# Fitting a minibinder to a polyketide cyclase

The surface that the binder covered on this polyketide cyclase from Alphaproteobacteria was assembled from helices, strands and proline-rich loops. It presented tryptophan, phenylalanine and methionine side chains, interspersed with polar and charged groups.

Target sequence: MHELSLTRLIDAPREKLFRAWTDPALIPQWFCPPPWGVSEAHTDVRTGGSTLIVMRGPEGQEFPNRGVYLEVIPNEKIVFTDAYTEAWVPSEKPFMTGILTFEEEEGKTRYTAIVRHWTAEDLAQHEAMGFEQGWGIATDQLEALVKRI

Starting minibinder, 92 residues: MSAEEERRVLRRLIKRAIEFARSGDLFMMADIFKDIGLNGFTASEFFEKALERHGDELDEEERKAFERAKELMEIYGMALGSPGGIPDSLKR

Backbone model:
């Protein structure tokens, strides 16, 4: 399958990891590696609810990330995709579907992110652009955040 | 890699990086990263080492243009590896 993944055992309750991914007040605190930030976050956390996270660069660059939730199981699972936007409008250029799971493991959380692509070319591009490094940095920031909230 | 081959790679890279910096075309940036086998998180050391070894072959304008291109590649490259995915302007 055309997927990339990251897994990490995080010493925090899964409820905090789920909240960090779904609370628009928390997303700006971890989502981007510096010097990028989040200028706008909106999450309608339900199956079919829309999501918008706008990344903003140090010189005013803005990259909007739009999508919808395909599956939400509180504190356990989030599936989202950029294949659709609000009201199930198909995106012109779908790129990925993200599958996040938060599993209790001996008082900690096994955090797993699986990112699926439609083509081997999109997977190779995502990997070449630094999926491992970028998601790794974001996950470090996520871990630090959930340990202090 | 031999010193001669490194020089040739650096000169080609500088030309392509200057074109990227002038156009803002993220596909040009992606092609540079693919060609060198690196990304915005890992390319900085490569560029610094290449400049240390061969940078005296660049005039002042080439150095400024390359430094600007390097800066832009680092900025954009870090966004492209973030959990948000990639921007529409880089989707095929």
């Amino acid at each position: 399958m055309h997927e990339l993944s990251l897994t990490r055992l995080i010493d925090a309750p899964r409820e905090k990891l789920f909240r960090a991914w779904t609370d628009p007040a928390l997303i700006p605190q971890w989502f981007c590696p510096p010097p990028w930030g989040v200028s706008e976050a909106h999450t309608d956390v339900r199956t079919g609810g829309s999501t918008l996270i706008v990344m903003r660069g140090p010189e005013g660059q803005e990259f909007p990330n739009r999508g919808v939730y395909l599956e939400v199981i509180p504190n356990e699972k989030i599936v989202f995709t950029d294949a659709y936007t609000e009201a199930w409008v198909p995106s012109e250029k779908p790129f990925m579907t993200g599958i996040l799971t938060f599993e209790e493991e001996e008082g900690k959380t096994r955090y797993t992110a699986i990112v699926r692509h439609w083509t081997a070319e999109d997977l190779a591009q995502h990997e070449a652009m630094g999926f491992e490094q970028g998601w790794g940095i974001a996950t470090d920031q996520l871990e630090a955040l959930v340990k202090r909230i | 890699m031999s010193a001669e081959e490194e020089r040739r790679v650096l000169r080609r890279l500088i030309k392509r990086a200057i074109e990227f910096a002038r156009s803002g075309d993220l596909f040009m940036m992606a092609d540079i990263f693919k060609d060198i086998g690196l990304n915005g998180f890992t390319a900085s050391e490569f560029f610094e080492k290449a400049l240390e070894r061969h940078g005296d072959e660049l005039d002042e304008e080439e150095r400024k243009a390359f430094e600007r291109a390097k800066e832009l590649m680092e900025i954009y490259g870090m966004a492209l590896g973030s959990p948000g995915g990639i921007p529409d302007s880089l989707k095929r």

Every structure and every effect on binding described here came from computation, and none was measured. Each mutant was made from the current lead, the best design up to that point, and compared with it. At the outset, the binder engaged the target mainly through helix 4 and the C-terminal loop that followed it.

## Helix 4 and the C-terminal loop

The first mutant, R68F/L72F, placed two phenylalanines on helix 4. Binder Arg68 had formed a salt bridge with target Glu59, which Leu72 only grazed. The result was a large predicted loss. Neither ring found a lasting partner, and the binder's loop lost contacts with target Met55 and Gln125. Trading a charge pair for unused hydrophobic surface was a plausible cause, although the two edits were not separated.

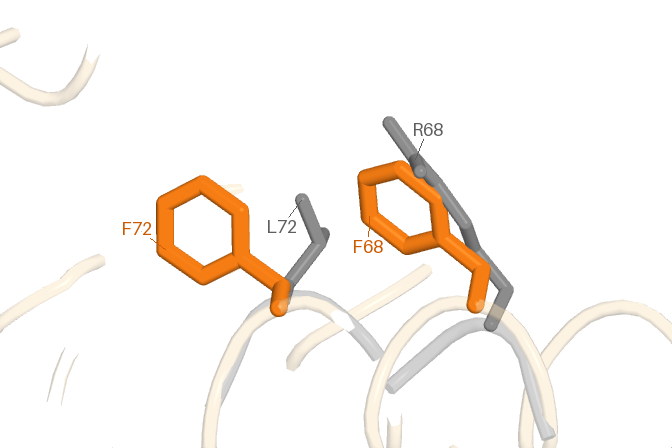
R68F/L72F, with the old binder laid onto the new pose, old side chains in gray and new ones in orange; target residues, blue in other close-ups, are too distant to be drawn. In every panel, a dashed line is a polar contact in that particular model; the text counts only contacts that most of the models share.

I75Y enlarged a helix 4 residue that lay against target Trp36 and Pro58 and made a backbone hydrogen bond to Trp36. This mutant ranked worse than the starting design. The tyrosine kept the hydrogen bond and the Pro58 contact but packed against target Pro35 in place of Trp36, which binder Tyr76 now touched. In this pose, the larger ring apparently rearranged the packing without improving it.

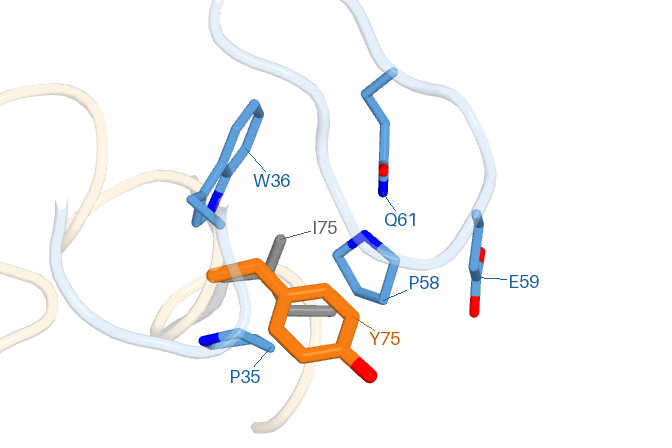
I75Y beside target Pro35, Trp36, Pro58 and Gln61.

In the C-terminal loop, P87G removed a proline that rested on target Phe63. Predicted affinity was lower. The glycine only brushed target Phe95, and binder Asn39 and Ser82 lost their contacts with target Met129 and Met55, respectively. Proline offers both a nonpolar ring and a restrained backbone, and the loop may have needed both.

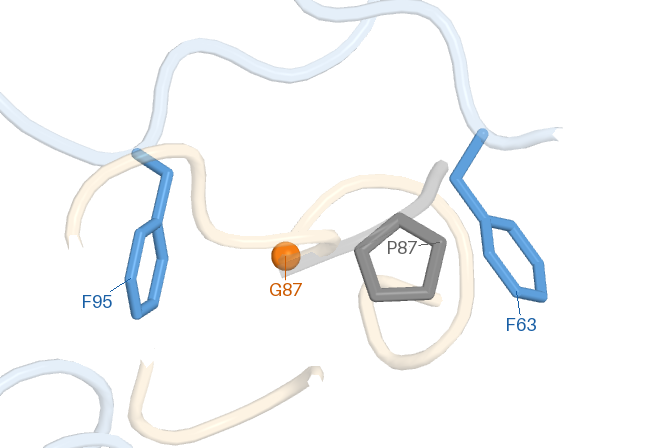
P87G with target Phe63 and Phe95.

S82Y replaced a small loop residue that touched target Met55. The predicted effect was negative. The tyrosine reached target Cys32, Pro33, Trp36, Met55 and Gly134 and hydrogen-bonded to the backbone of Pro33, while binder Phe41 lost its hold on that proline. A wider set of contacts thus brought no benefit, perhaps because the ring crowded its neighbors.

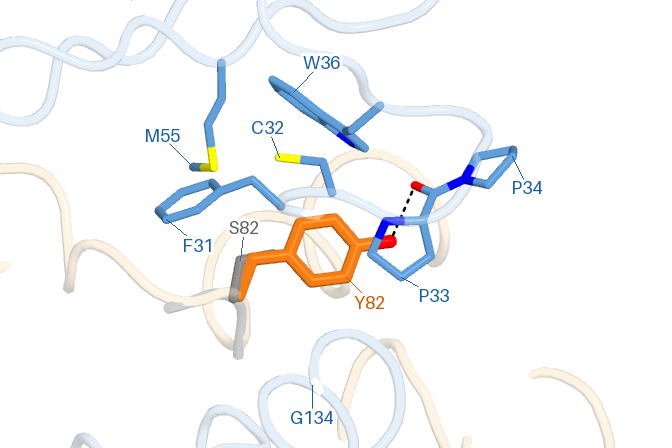
S82Y among target Cys32, Pro33, Trp36, Met55 and Gly134.

M78Y/G84I altered two lightly engaged positions: binder Met78 skirted target residues Pro33 to Trp36, and Gly84 lay near target Phe31, Met55, Asn65 and Met96. The mutant scored far below the starting design. It could not be placed reliably on the target, so its contacts offered no explanation. A branched side chain may have disrupted a turn that needed glycine, but the tyrosine could also have been responsible.

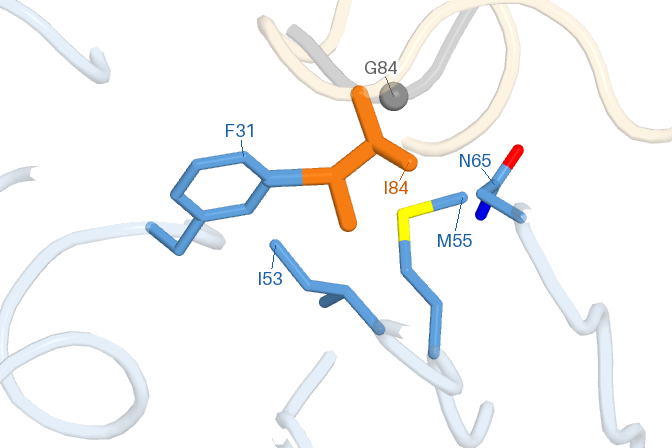
G84I with target Phe31, Ile53, Met55 and Asn65.

## The helix face near target Trp36 and Phe63

A79P changed an alanine near the end of helix 4 that touched target Trp36 and Phe63. It gave a predicted gain and became the current lead. Pro79 kept the Trp36 contact, and the binder shifted so that helix 2 met the target differently: binder Ala30 made a backbone hydrogen bond to target Gln125, and Phe33 and Lys34 settled against target Ala128 and Glu121. In exchange, binder Asn39 left target Met129 and Gly130, and Phe41 left target Pro33. Proline usually disturbs a helix, but this close to the end it may have redirected the chain into a better fit.

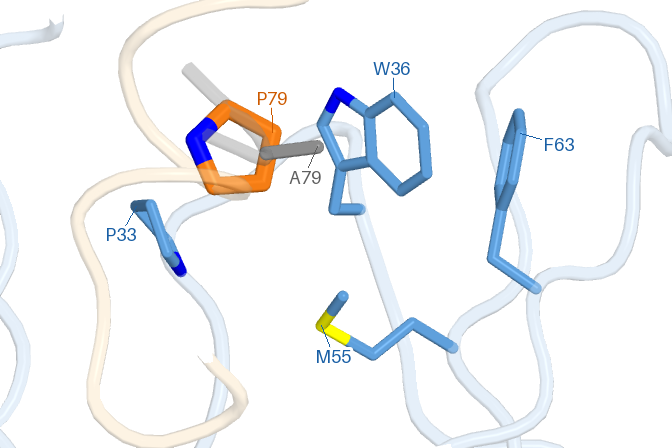
A79P next to target Pro33, Trp36, Met55 and Phe63.

P79I exchanged that proline, which lay on target Trp36, for a larger, branched residue. The mutant ranked worse than the current lead. Although isoleucine touched target Cys32, Trp36 and Met55, the new contacts of binder Ala30, Phe33 and Lys34 disappeared. This suggested that position 79 mattered more for backbone shape than for hydrophobic bulk.

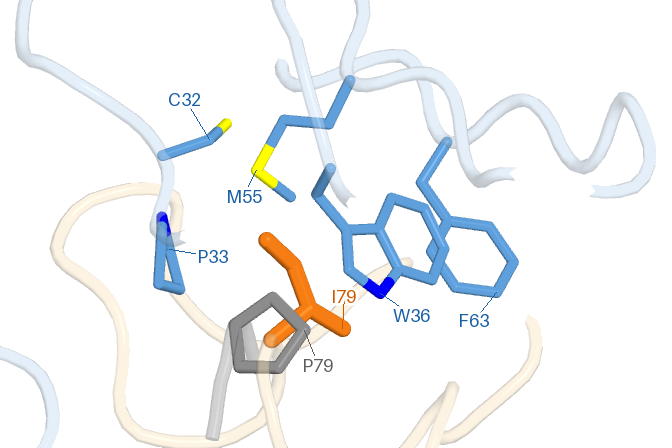
P79I with target Cys32, Pro33, Trp36, Met55 and Phe63.

I75Y/K91R combined a helix edit with a loop edit. In the current lead, binder Ile75 made only its backbone hydrogen bond to target Trp36, while Lys91 formed a salt bridge with target Asp82 and both packed and hydrogen-bonded against target Lys93. Predicted affinity was higher, and both edits were carried forward. Tyr75 packed against target Pro35, Trp36, Pro58 and Gln61 and added a hydrogen bond to Gln61. Arg91 kept the lysine's interactions and also reached target Phe95. Since I75Y alone had been unfavorable earlier, the shift that came with Pro79 may have made room for the ring, though the gain could also have come from the arginine.

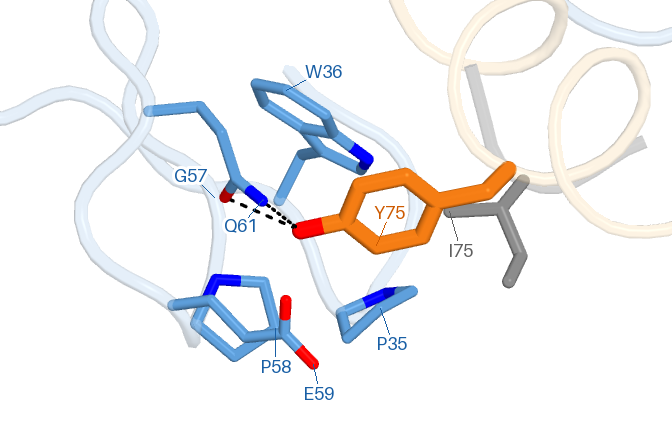
I75Y with target Pro35, Trp36, Pro58 and Gln61.

Y76I removed the adjacent aromatic ring, which spanned target Trp36, Gln61 and Phe63. The predicted effect was strongly negative. Isoleucine retained only Phe63, the binder moved, and its Tyr75 lost the packing against target Trp36 and Gln61 as well as the hydrogen bond to Gln61. The ring at position 76 probably both covered the target's aromatic patch and held its neighbor in place.

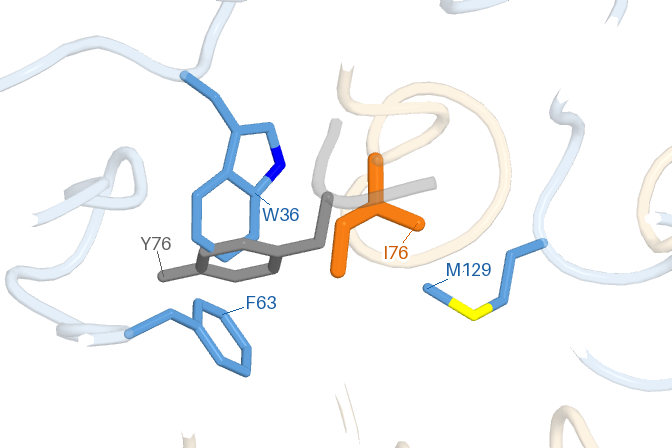
Y76I, with the old binder laid onto the new pose, near target Trp36, Phe63 and Met129.

## Helix 2 and the surrounding contacts

K34H changed a helix 2 lysine that lay along target Glu121 and Gln125 and formed a salt bridge with target Asp122. It scored below the current lead. Histidine preserved the packing but not the salt bridge, and binder Leu38 lost touch with target Ala124, although some contacts formed elsewhere. A shorter, mostly neutral polar ring seemed a poor substitute for lysine beside these acidic residues.

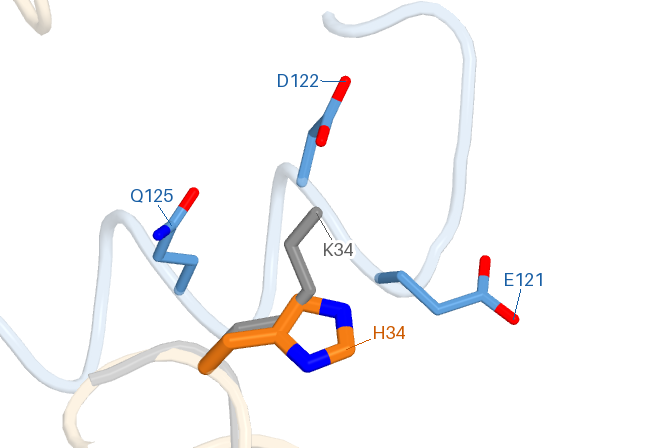
K34H facing target Glu121, Asp122 and Gln125.

I86V/D88E made two conservative changes in the loop, where binder Ile86 sat against target Phe95, Gln125 and Met129 and Asp88 hardly reached target Pro64. Predicted affinity was essentially unchanged, and the current lead was retained. Valine kept the same partners, while glutamate made only glancing contact with target Pro64 and Glu92. Position 86 appeared to tolerate a slightly smaller branched side chain.

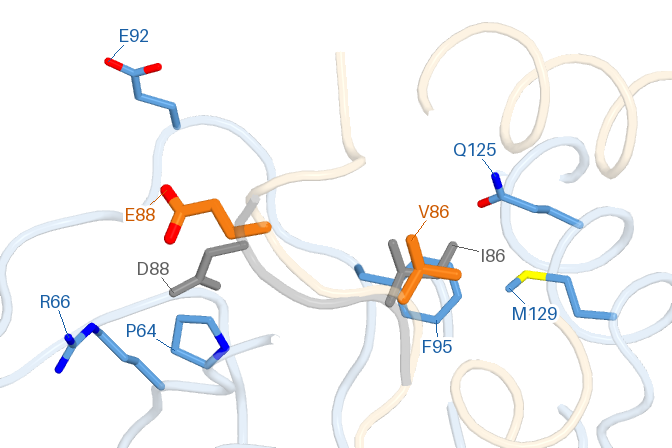
I86V/D88E with target Pro64, Glu92, Phe95, Gln125 and Met129.

F41G/Y76F removed the side chain of binder Phe41, by now only grazing target Ala128, and the hydroxyl of Tyr76, whose ring covered target Trp36, Gln61 and Phe63. The mutant ranked about level with the current lead and was not adopted. Phe76 kept all of the tyrosine's partners, and Gly41 remained marginal. Set beside Y76I, this implied that the aromatic ring mattered much more than its hydroxyl.

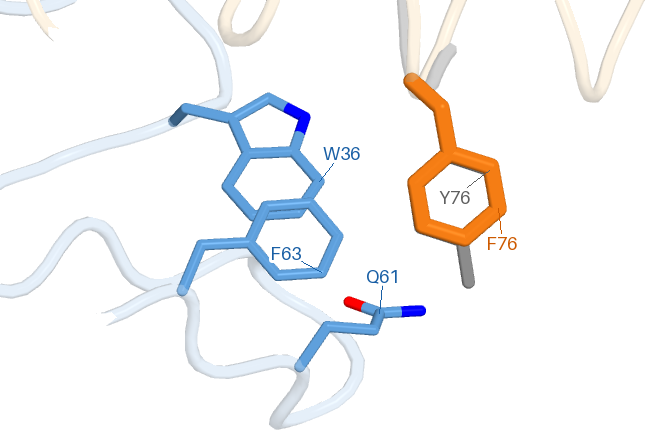
Y76F against target Trp36, Gln61 and Phe63.

## The middle of the C-terminal loop

G85N added a polar side chain where glycine had lightly touched target Met55, Asn65, Phe95 and Met96. A predicted loss followed. Asn85 made a backbone hydrogen bond to target Asn65, bonded to the backbone of target Arg66 and packed against target Asp82. These interactions may not have repaid the cost of stripping water from the amide or of giving up glycine's backbone freedom.

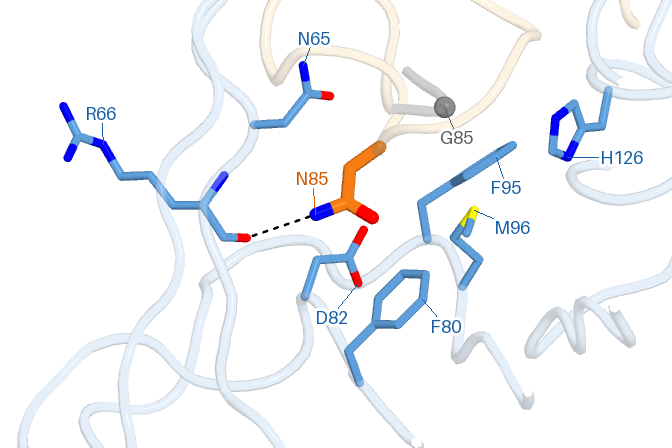
G85N among target Asn65, Arg66, Asp82, Phe95 and Met96.

P83E/I86F changed two nonpolar loop residues. Binder Pro83 nestled among target Trp21, Phe31, Trp135 and Ala138, and Ile86 met target Phe95, Gln125 and Met129. This mutant ranked far worse, and no dependable bound arrangement emerged. Burying a charge in an aromatic pocket was a likely penalty, and phenylalanine may have been too large for position 86, but neither edit was tested alone.

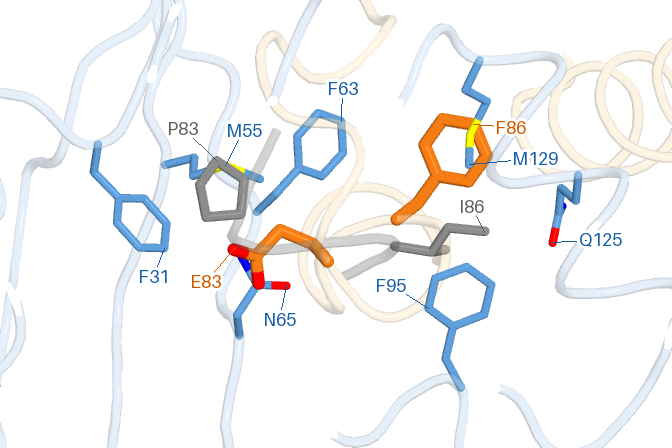
P83E/I86F, laid onto the earlier design's pose, with target Phe31, Met55, Phe63, Phe95, Gln125 and Met129.

D88E was then made by itself, lengthening the aspartate that skimmed target Pro64. The predicted effect was neutral, and the edit was not kept. Glutamate only brushed target Glu92, consistent with a position at the fringe of the interface.

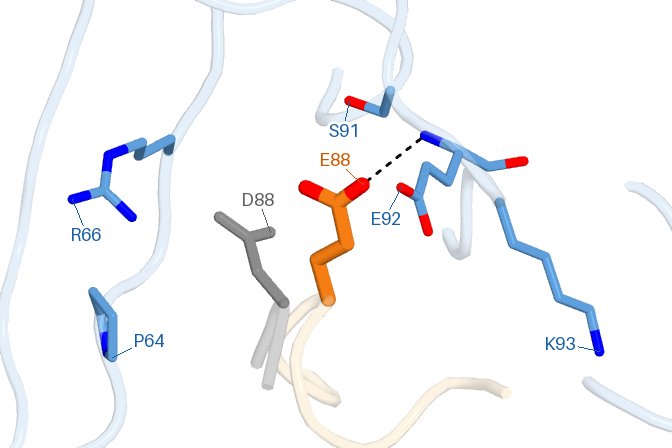
D88E near target Pro64, Arg66, Glu92 and Lys93.

## Helix 2 together with the loop

L26R/P87A altered two residues near target Phe63: binder Leu26 on helix 2 touched it faintly, and Pro87 packed against it. The mutant scored below the current lead. Arg26 gained no firm contact, and Ala87 merely approached target Asn65 and Phe95. Binder Ala30, Pro79 and Leu90 also lost their respective contacts with target Gln125, Met55 and Phe63. The resemblance to P87G pointed to the missing proline, although the arginine may have contributed.

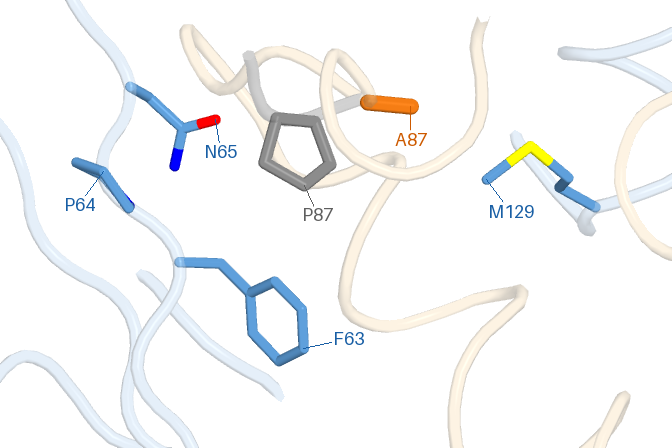
P87A with target Phe63, Pro64, Asn65 and Met129.

K34L/S82G replaced the lysine that paired with target Asp122 and lay along Glu121 and Gln125, together with the serine that touched target Pro33 and made a backbone hydrogen bond to target Trp135. The predicted effect was positive, and this mutant became the current lead. Leu34 kept the packing without the salt bridge, and Gly82 kept the backbone bond. Nearby, binder Pro79 reached target Pro33, Leu80 met target Phe63, and Gly81 made a backbone hydrogen bond to target His126. Binder Leu38 lost its contact with target Ala124, and Arg91 its salt bridge with target Asp82. Glycine may have let the loop settle closer, and leucine may have packed better than histidine had, but their contributions could not be separated.

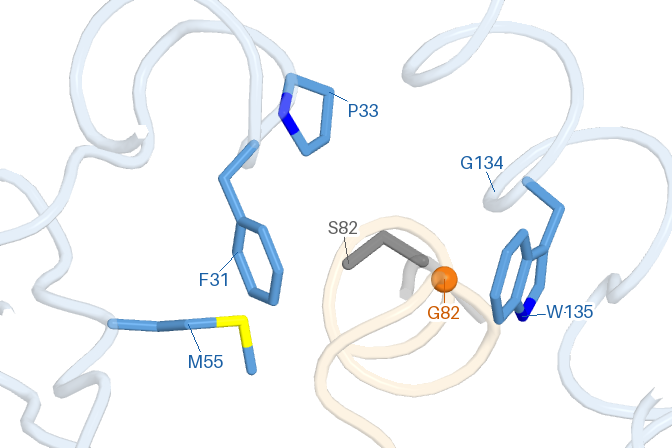
S82G beside target Phe31, Pro33, Met55, Gly134 and Trp135.

## The interface as a whole

The best design overall carried K34L/I75Y/A79P/S82G/K91R. It ranked far better than the starting design, and its interface was predicted with confidence.

Final sequence: MSAEEERRVLRRLIKRAIEFARSGDLFMMADIFLDIGLNGFTASEFFEKALERHGDELDEEERKAFERAKELMEYYGMPLGGPGGIPDSLRR

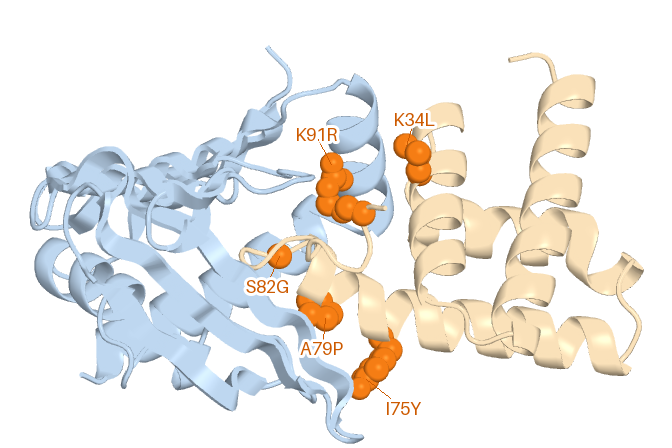
The whole final complex, with the target in pale blue, the binder in pale orange and the side chains that differ from the start as orange spheres.

On helix 4, the predictions favored an aromatic ring at binder position 76, either tyrosine or phenylalanine, over target Trp36 and Phe63. They preferred proline at 79 to alanine or isoleucine. With that proline in place, they favored Tyr75, reaching target Gln61, in combination with Arg91 against target Lys93 and Phe95. Helix 2 supplied a second surface, where binder Ala30, Phe33 and Leu34 followed the target helix from Glu121 to Met129.

In the loop, the predictions favored small or shape-restraining residues: glycine at 82 (introduced together with Leu34), glycines retained at 84 and 85, Pro83 in the aromatic pocket, isoleucine or valine at 86, and Pro87 on target Phe63. Binder positions 41 and 88 tolerated the changes tried. The changes to avoid were extra bulk in this loop, loss of the ring at 76 or the proline at 87, and histidine at 34. Paired edits also cautioned against a charge at 83 and against aromatic residues at 68 and 72, where they found nothing to cover.